# A nanobody against a bacterial GIY-YIG domain protein

The nanobody covers a surface of this bacterial GIY-YIG domain-containing protein where a short, acidic loop-and-strand segment lies beside an arginine-bearing loop that follows a helix.

Target: MSWFVYIVECCDETLYCGITCDIARRLNEHNGTLSGGAKYTASRRPVRLVASAEVESRAEAARIEARIKKLPKRKKLNFIASLKQI

Starting nanobody: QVQLQESGGGLVQPGGSLRLSCAASGSVSGIKLMGWYRQPPGKQREWVATIRSSGTTYYADSVKGRFAISRDNAKNTVYLQMNDLKPEDTAVYYCNALKGRRQSWGQGTQVTVSS

A model of the two together, with the target as the first chain:
Amino acid sequence: MSWFVYIVECCDETLYCGITCDIARRLNEHNGTLSGGAKYTASRRPVRLVASAEVESRAEAARIEARIKKLPKRKKLNFIASLKQI
Amino acid sequence: QVQLQESGGGLVQPGGSLRLSCAASGSVSGIKLMGWYRQPPGKQREWVATIRSSGTTYYADSVKGRFAISRDNAKNTVYLQMNDLKPEDTAVYYCNALKGRRQSWGQGTQVTVSS
């Protein structure tokens, strides 16, 4: 089972970071095609995927998510892009 | 605080049109987004359309090409022009405004599409 850390851009141009094992399903949840989204994104629809990275485990995804949430907006995308190298 | 007042709902036959209005009042400076959501009978509220303060518009796939969201800044009013209405468009339509982290909702207006 693959785990991902991802970033979506919301309609108000803010970023939301999360983790999932299925990016397509999670986007549908955020945009309301499926139930189970997040309060933050529900009032900022539509949202679109702007970055993702596959990671080795759920625990690693959660650790990386926490680091991304502490970064300034302008650094979040660069950080997740560095994870995709190799 | 932002107050929202919707109008323009009603009963219409399939293929017909309606125009919804949402007048914003109160502390309207700084609204980032305004939008329309709808709640069909027995279902959860779903997103319909969004307009940004810049004027950029977005639509759910189910209404794209049939509905148009627009804004009159002088009146602080957002409209939803609904064309080629179908029975599945039957719902209570709600206006929403986002300012900072705070969202405001209108009372809702009923749209019924039935032959």
């Amino acid at each position: 089972m693959s785990w991902f850390v991802y970033i979506v851009e919301c309609c108000d141009e803010t970023l939301y970071c999360g983790i999932t094992c299925d990016i397509a399903r999670r986007l549908n949840e955020h945009n309301g095609t499926l139930s189970g989204g997040a309060k933050y994104t529900a009032s900022r629809r539509p949202v679109r995927l702007v970055a993702s990275a596959e990671v080795e485990s759920r625990a690693e995804a959660a650790r990386i998510e926490a680091r991304i949430k502490k970064l300034p907006k302008r650094k979040k995308l660069n950080f997740i892009a560095s994870l995709k190298q190799i | 605080q932002v107050q929202l007042q919707e109008s323009g709902g009603g009963l219409v036959q399939p293929g017909g049109s309606l125009r919804l209005s949402c007048a914003a009042s109160g502390s309207v400076s700084g609204i980032k987004l305004m939008g329309w959501y709808r709640q069909p009978p027995g279902k959860q509220r779903e997103w319909v359309a969004t307009i940004r303060s810049s004027g950029t518009t977005y639509y759910a796939d189910s209404v794209k090409g049939r509905f148009a969201i627009s804004r009159d800044n002088a009146k602080n009013t957002v409209y939803l022009q609904m064309n080629d209405l179908k029975p599945e468009d039957t719902a209570v339509y709600y206006c929403n405004a986002l300012k900072g982290r705070r969202q405001s909702w209108g009372q809702g207006t009923q749209v019924t599409v039935s032959s």

Residues are numbered sequentially along each chain, without an antibody numbering scheme. All structures and all effects of sequence changes are computed rather than measured. Each mutant is built on the best design so far, called the working design, and compared with it. Every change is in the nanobody.

## The loops facing target C11 and D12

Q: L33 in CDR1 packs against target C11 and D12, and L98 in CDR3 against target D12 and R44. What does L33->T/L98->K do?

A: Predicted binding is weaker, and the mutant has no reliable pose. Threonine offers less nonpolar surface, and lysine may bring a positive charge near target R44, but either change could be responsible.

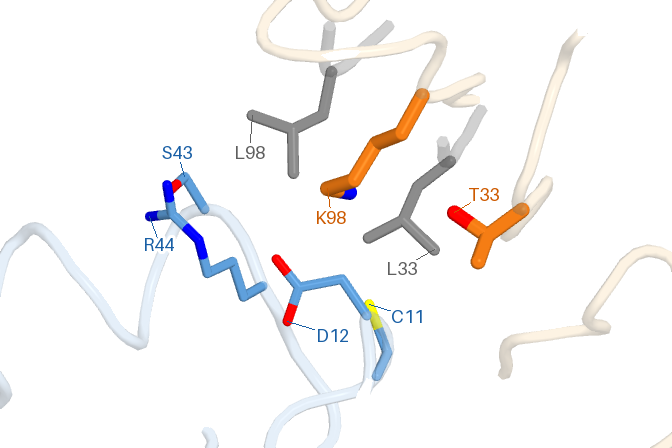
L33->T/L98->K beside target C11, D12, S43 and R44, with old side chains in gray, new ones in orange and target residues in blue. These views use one predicted model apiece and draw its polar contacts as dashes; the text goes by what most predictions agree on, which may be fewer bonds.

Q: T50 in CDR2 rests on target C11 and hydrogen-bonds to the backbone of target R45. How does T50->Y fare?

A: It comes out behind in the prediction, with its placement uncertain. A tyrosine ring is probably too large to reproduce threonine's short-range hydrogen bond.

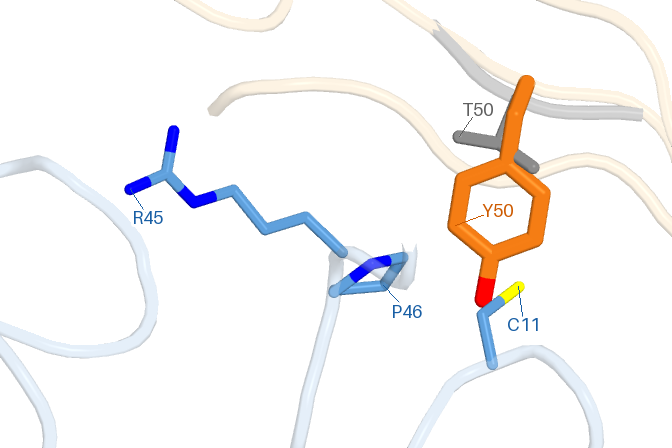
T50->Y, overlaid on the earlier pose, with target C11, R45 and P46.

Q: K32 in CDR1 only grazes target D12. What follows from K32->P?

A: The change is predicted to be deleterious, and no dependable pose emerges. So slight a contact explains little, though proline may distort CDR1 or remove an attraction to the acidic segment.

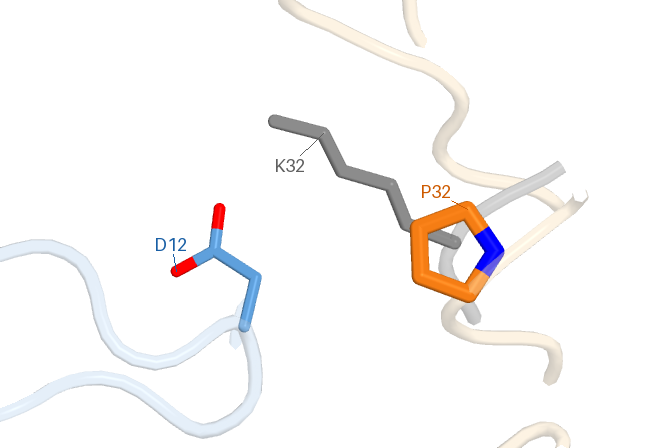
K32->P near target D12.

## CDR3 and the neighboring loops

Q: L98 lies against target D12 and R44, while R102, also in CDR3, has no consistent target contact. What is the effect of L98->V/R102->E?

A: Predicted binding is much stronger, and this becomes the working design. V98 packs on target R44, which E102 only brushes. Elsewhere in the nanobody, L33 now reaches target R44, framework Y37 packs on target A42, and N96 hydrogen-bonds to the target S43 backbone. A shorter side chain at 98 may allow a closer fit, and losing R102 may ease repulsion from R44, but the contributions cannot be separated.

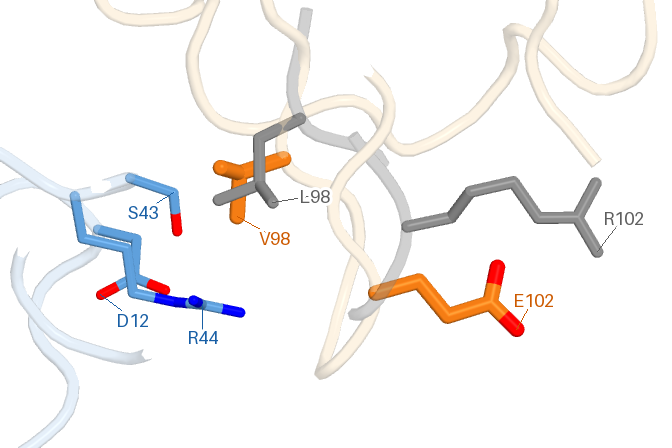
L98->V/R102->E with target D12, S43 and R44.

Q: Y58 in CDR2 covers target C11 and P46. What happens with Y58->A?

A: It is computed to be strongly unfavorable, leaving no trustworthy pose. Aromatic rings pack well against proline and cysteine, and a methyl group presumably cannot span the two.

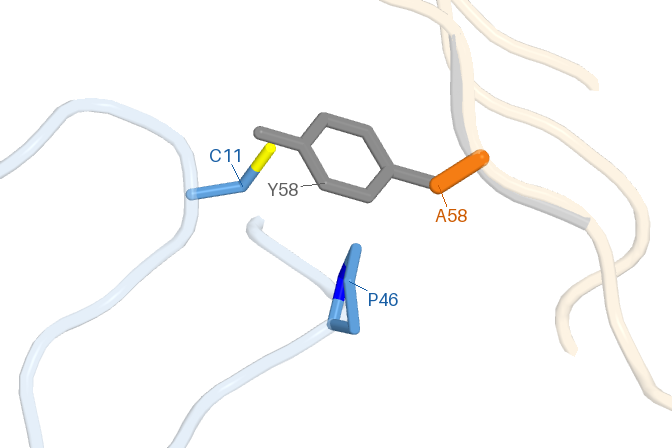
Y58->A, superimposed on the earlier pose, with target C11 and P46.

Q: L33 now touches target C11, D12 and R44. How does L33->I compare?

A: It comes out ahead in the prediction and is carried forward. I33 keeps the same partners, although nanobody Q103 loses a hydrogen bond to target R44. The contacts do not explain the gain; isoleucine's branch near the backbone may simply fit better.

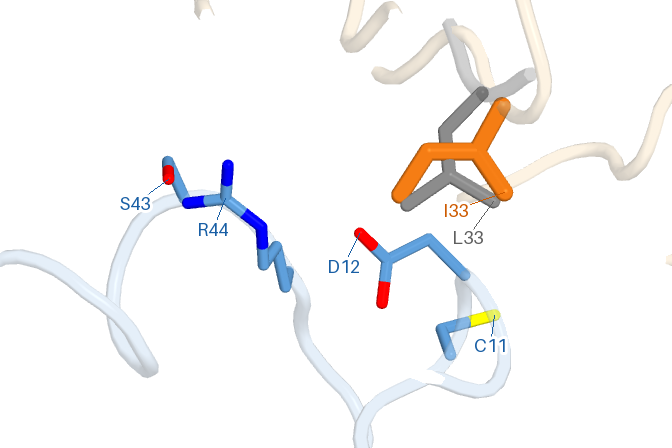
L33->I among target C11, D12, S43 and R44.

Q: Q103 in CDR3 packs on target S43 and hydrogen-bonds to it. What does Q103->A do?

A: The change is predicted to be beneficial and joins the working design. A103 hardly reaches S43, so the gain comes despite lost contact. Perhaps the hydrogen bond does not repay the cost of holding a flexible polar side chain in place.

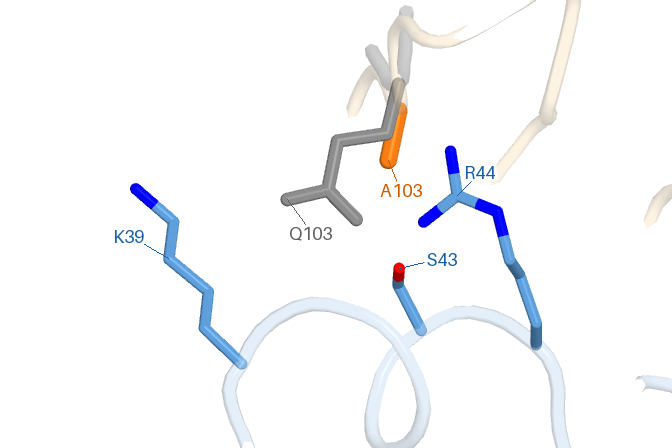
Q103->A with target K39, S43 and R44.

## CDR2 and CDR3 across the patch

Q: Y58 still spans target C11 and P46. How does Y58->Q fare?

A: Predicted binding is weaker. Q58 retains P46 but loses C11, while nanobody R52 gains packing on C11 and loses its salt bridge to target E13. Glutamine seems to replace only part of the ring's surface, unsettling its neighbor.

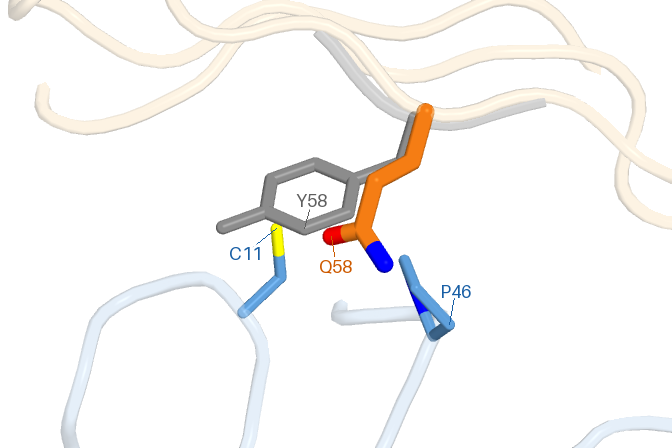
Y58->Q beside target C11 and P46.

Q: R52 in CDR2 forms a salt bridge with target E13 and hydrogen-bonds to the target C11 backbone. V98 now packs on both target D12 and R44. What comes of R52->Y/V98->A?

A: The mutant falls far behind in the prediction and has no well-defined pose. Tyrosine cannot form the salt bridge, and alanine offers less packing surface; either or both may matter.

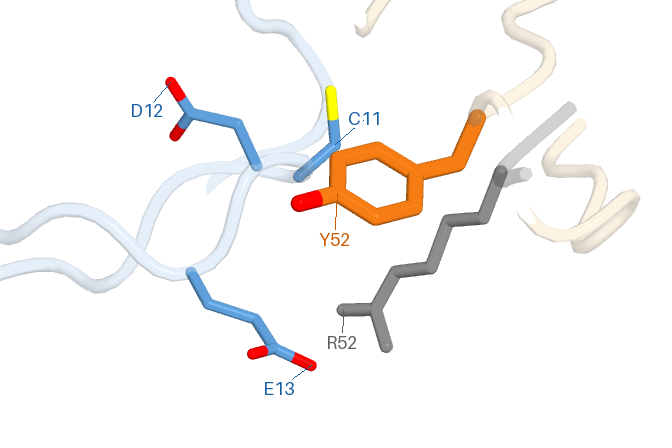
The R52->Y change with target C11, D12 and E13.

Q: N96 in CDR3 hydrogen-bonds to the backbone of target S43. What is the effect of N96->Q?

A: It is computed to be unfavorable. Q96 keeps that bond, but nanobody Y37 loses its hydrogen bond to the target R45 backbone. The extra methylene probably nudges the target loop out of register with the framework.

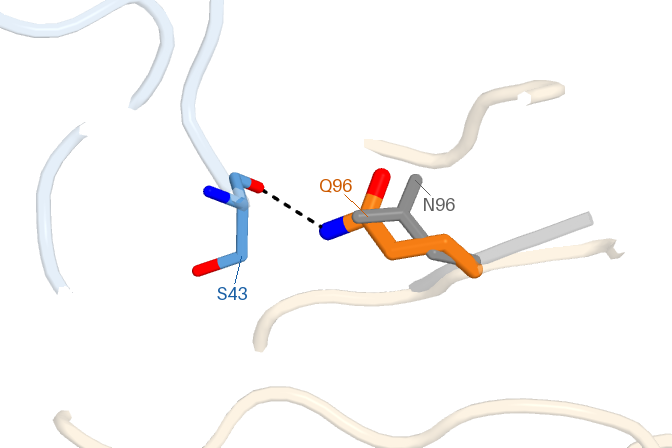
N96->Q next to target S43.

Q: E102 makes only glancing contact with target R44. What happens with E102->H?

A: The change is predicted to be neutral, and the working design keeps E102. Histidine touches R44 just as lightly, which suggests that a negative charge is not required at this peripheral position.

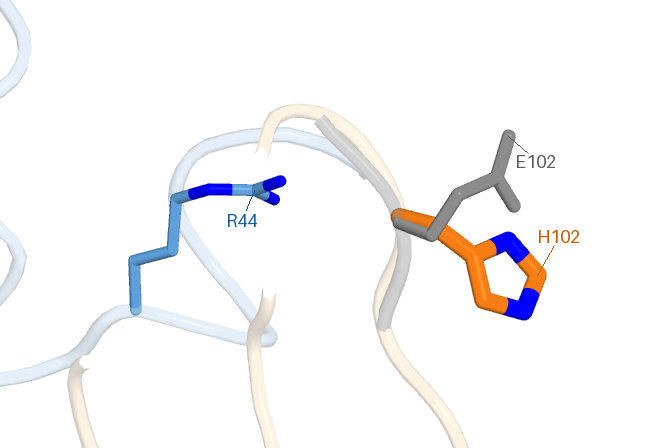
E102->H near target R44.

## From target C11 to the S43 region

Q: I33 sits against target C11, D12 and R44. How does I33->Y compare?

A: Predicted binding is much weaker, and the nanobody cannot be placed with confidence. The space between the two target segments is probably too tight for an aromatic ring.

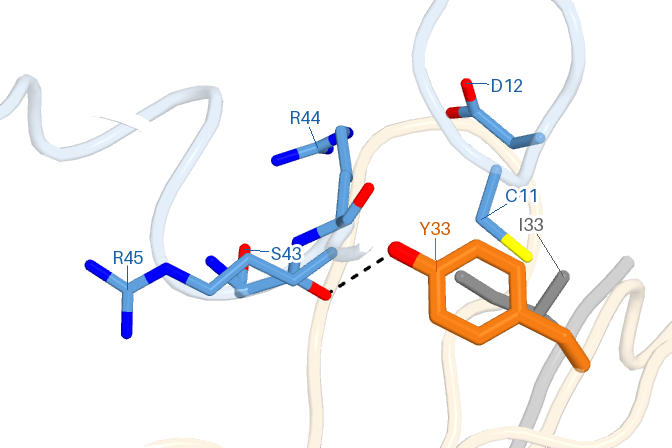
I33->Y with target C11, D12, S43, R44 and R45.

Q: Y58 packs on target C11 and P46, and N96 bonds to the target S43 backbone. What does Y58->M/N96->D do?

A: The pair is predicted to be highly deleterious, with no reliable pose. Methionine lacks the flat ring, and aspartate adds a charge while giving up the amide's ability to donate a hydrogen bond. Neither is tested alone.

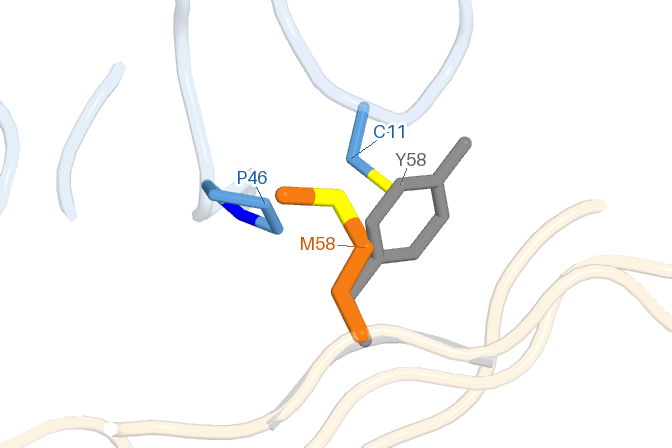
The Y58->M change, laid over the earlier pose, with target C11 and P46.

Q: T50 retains its contact with target C11 and its bond to the target R45 backbone. What follows from T50->W?

A: It comes out far behind in the prediction, and its pose is unresolved. As with tyrosine, a bulky ring probably crowds a site suited to a small polar side chain.

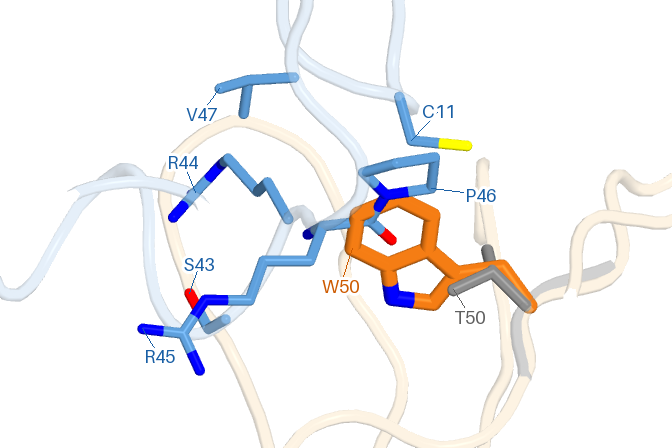
T50->W, placed on the earlier pose, with target C11 and S43 through V47.

Q: N96 bonds to the target S43 backbone, and V98 meets target D12 and R44. How does N96->M/V98->L fare?

A: The combination is computed to be very unfavorable. M96 packs on S43 without a hydrogen bond, and L98 keeps valine's partners. Nanobody R52 gains packing on target C11, but I33 loses D12 and R44, and Y37 loses its bond to the S43 backbone. The larger side chains may push the target away, though their separate effects are unknown.

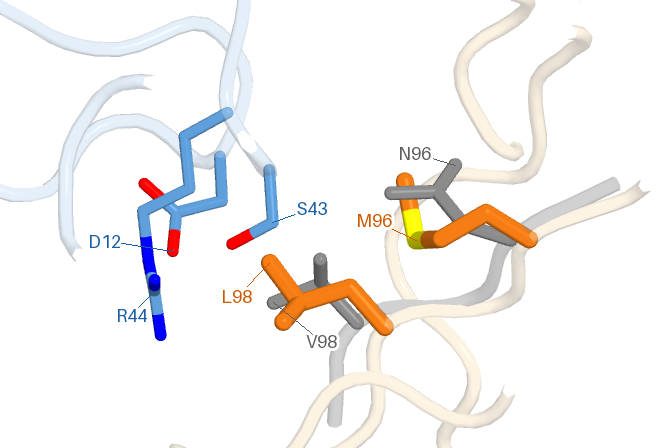
N96->M/V98->L with target D12, S43 and R44.

Q: I33 contacts target C11, D12 and R44, while G100 in CDR3 skims D12 and R44. What is the effect of I33->V/G100->H?

A: Predicted binding is weaker. V33 no longer reaches R44, and H100 makes no lasting contact. Nanobody T50 gains packing on target P46, but Y37 loses its packing and hydrogen bond with target A42, and Y58 loses C11. Valine may be too short, or replacing glycine may reshape CDR3.

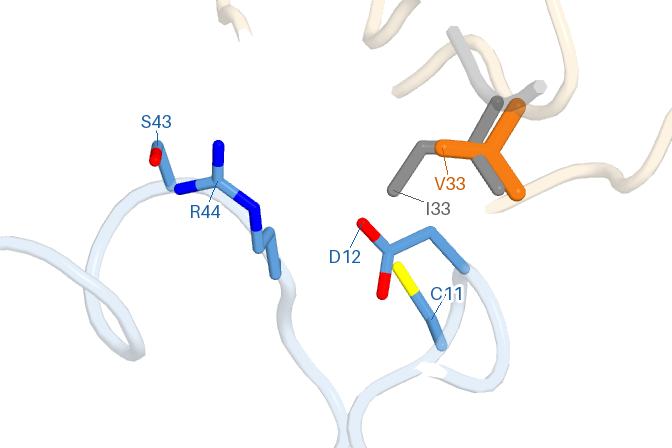
The I33->V change with target C11, D12, S43 and R44.

## The whole interface

The best design carries L33->I/L98->V/R102->E/Q103->A. Its predicted binding is much stronger than that of the starting nanobody, and its interface is modelled with confidence.

Final nanobody: QVQLQESGGGLVQPGGSLRLSCAASGSVSGIKIMGWYRQPPGKQREWVATIRSSGTTYYADSVKGRFAISRDNAKNTVYLQMNDLKPEDTAVYYCNAVKGREASWGQGTQVTVSS

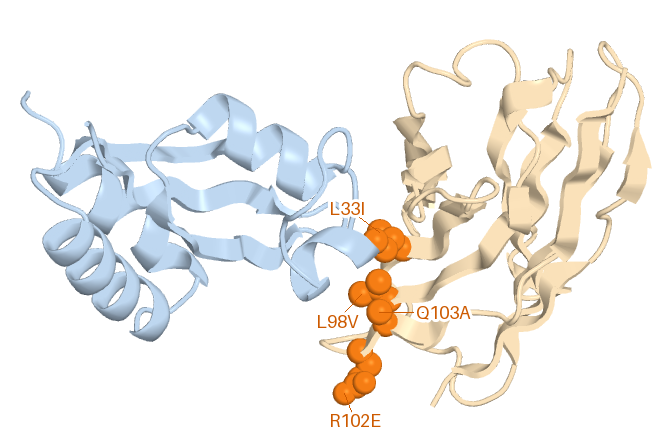
The final complex, with the target in pale blue, the nanobody in pale orange and the side chains that differ from the start as orange spheres.

The predictions favor close nonpolar packing on target C11, D12 and R44, supplied by isoleucine at nanobody position 33 and valine at 98, although valine is never tested alone. On the CDR2 side, they favor a small polar T50 bonding to the target R45 backbone and an aromatic Y58 across target C11 and P46. The positive R52 pairs with target E13 and appears worth keeping.

The target backbone from A42 to R45 offers hydrogen bonds, met in the model by the short amide of N96 and by framework Y37 and W47. Framework W105 packs on target S43, and the backbone of nanobody R101 bonds to target R44. At the edge, the predictions prefer alanine to glutamine at 103 and accept either glutamate or histidine at 102.

They disfavor aromatic rings at 33 and 50, proline at 32, a longer side chain at 96, and loss of the ring at 58.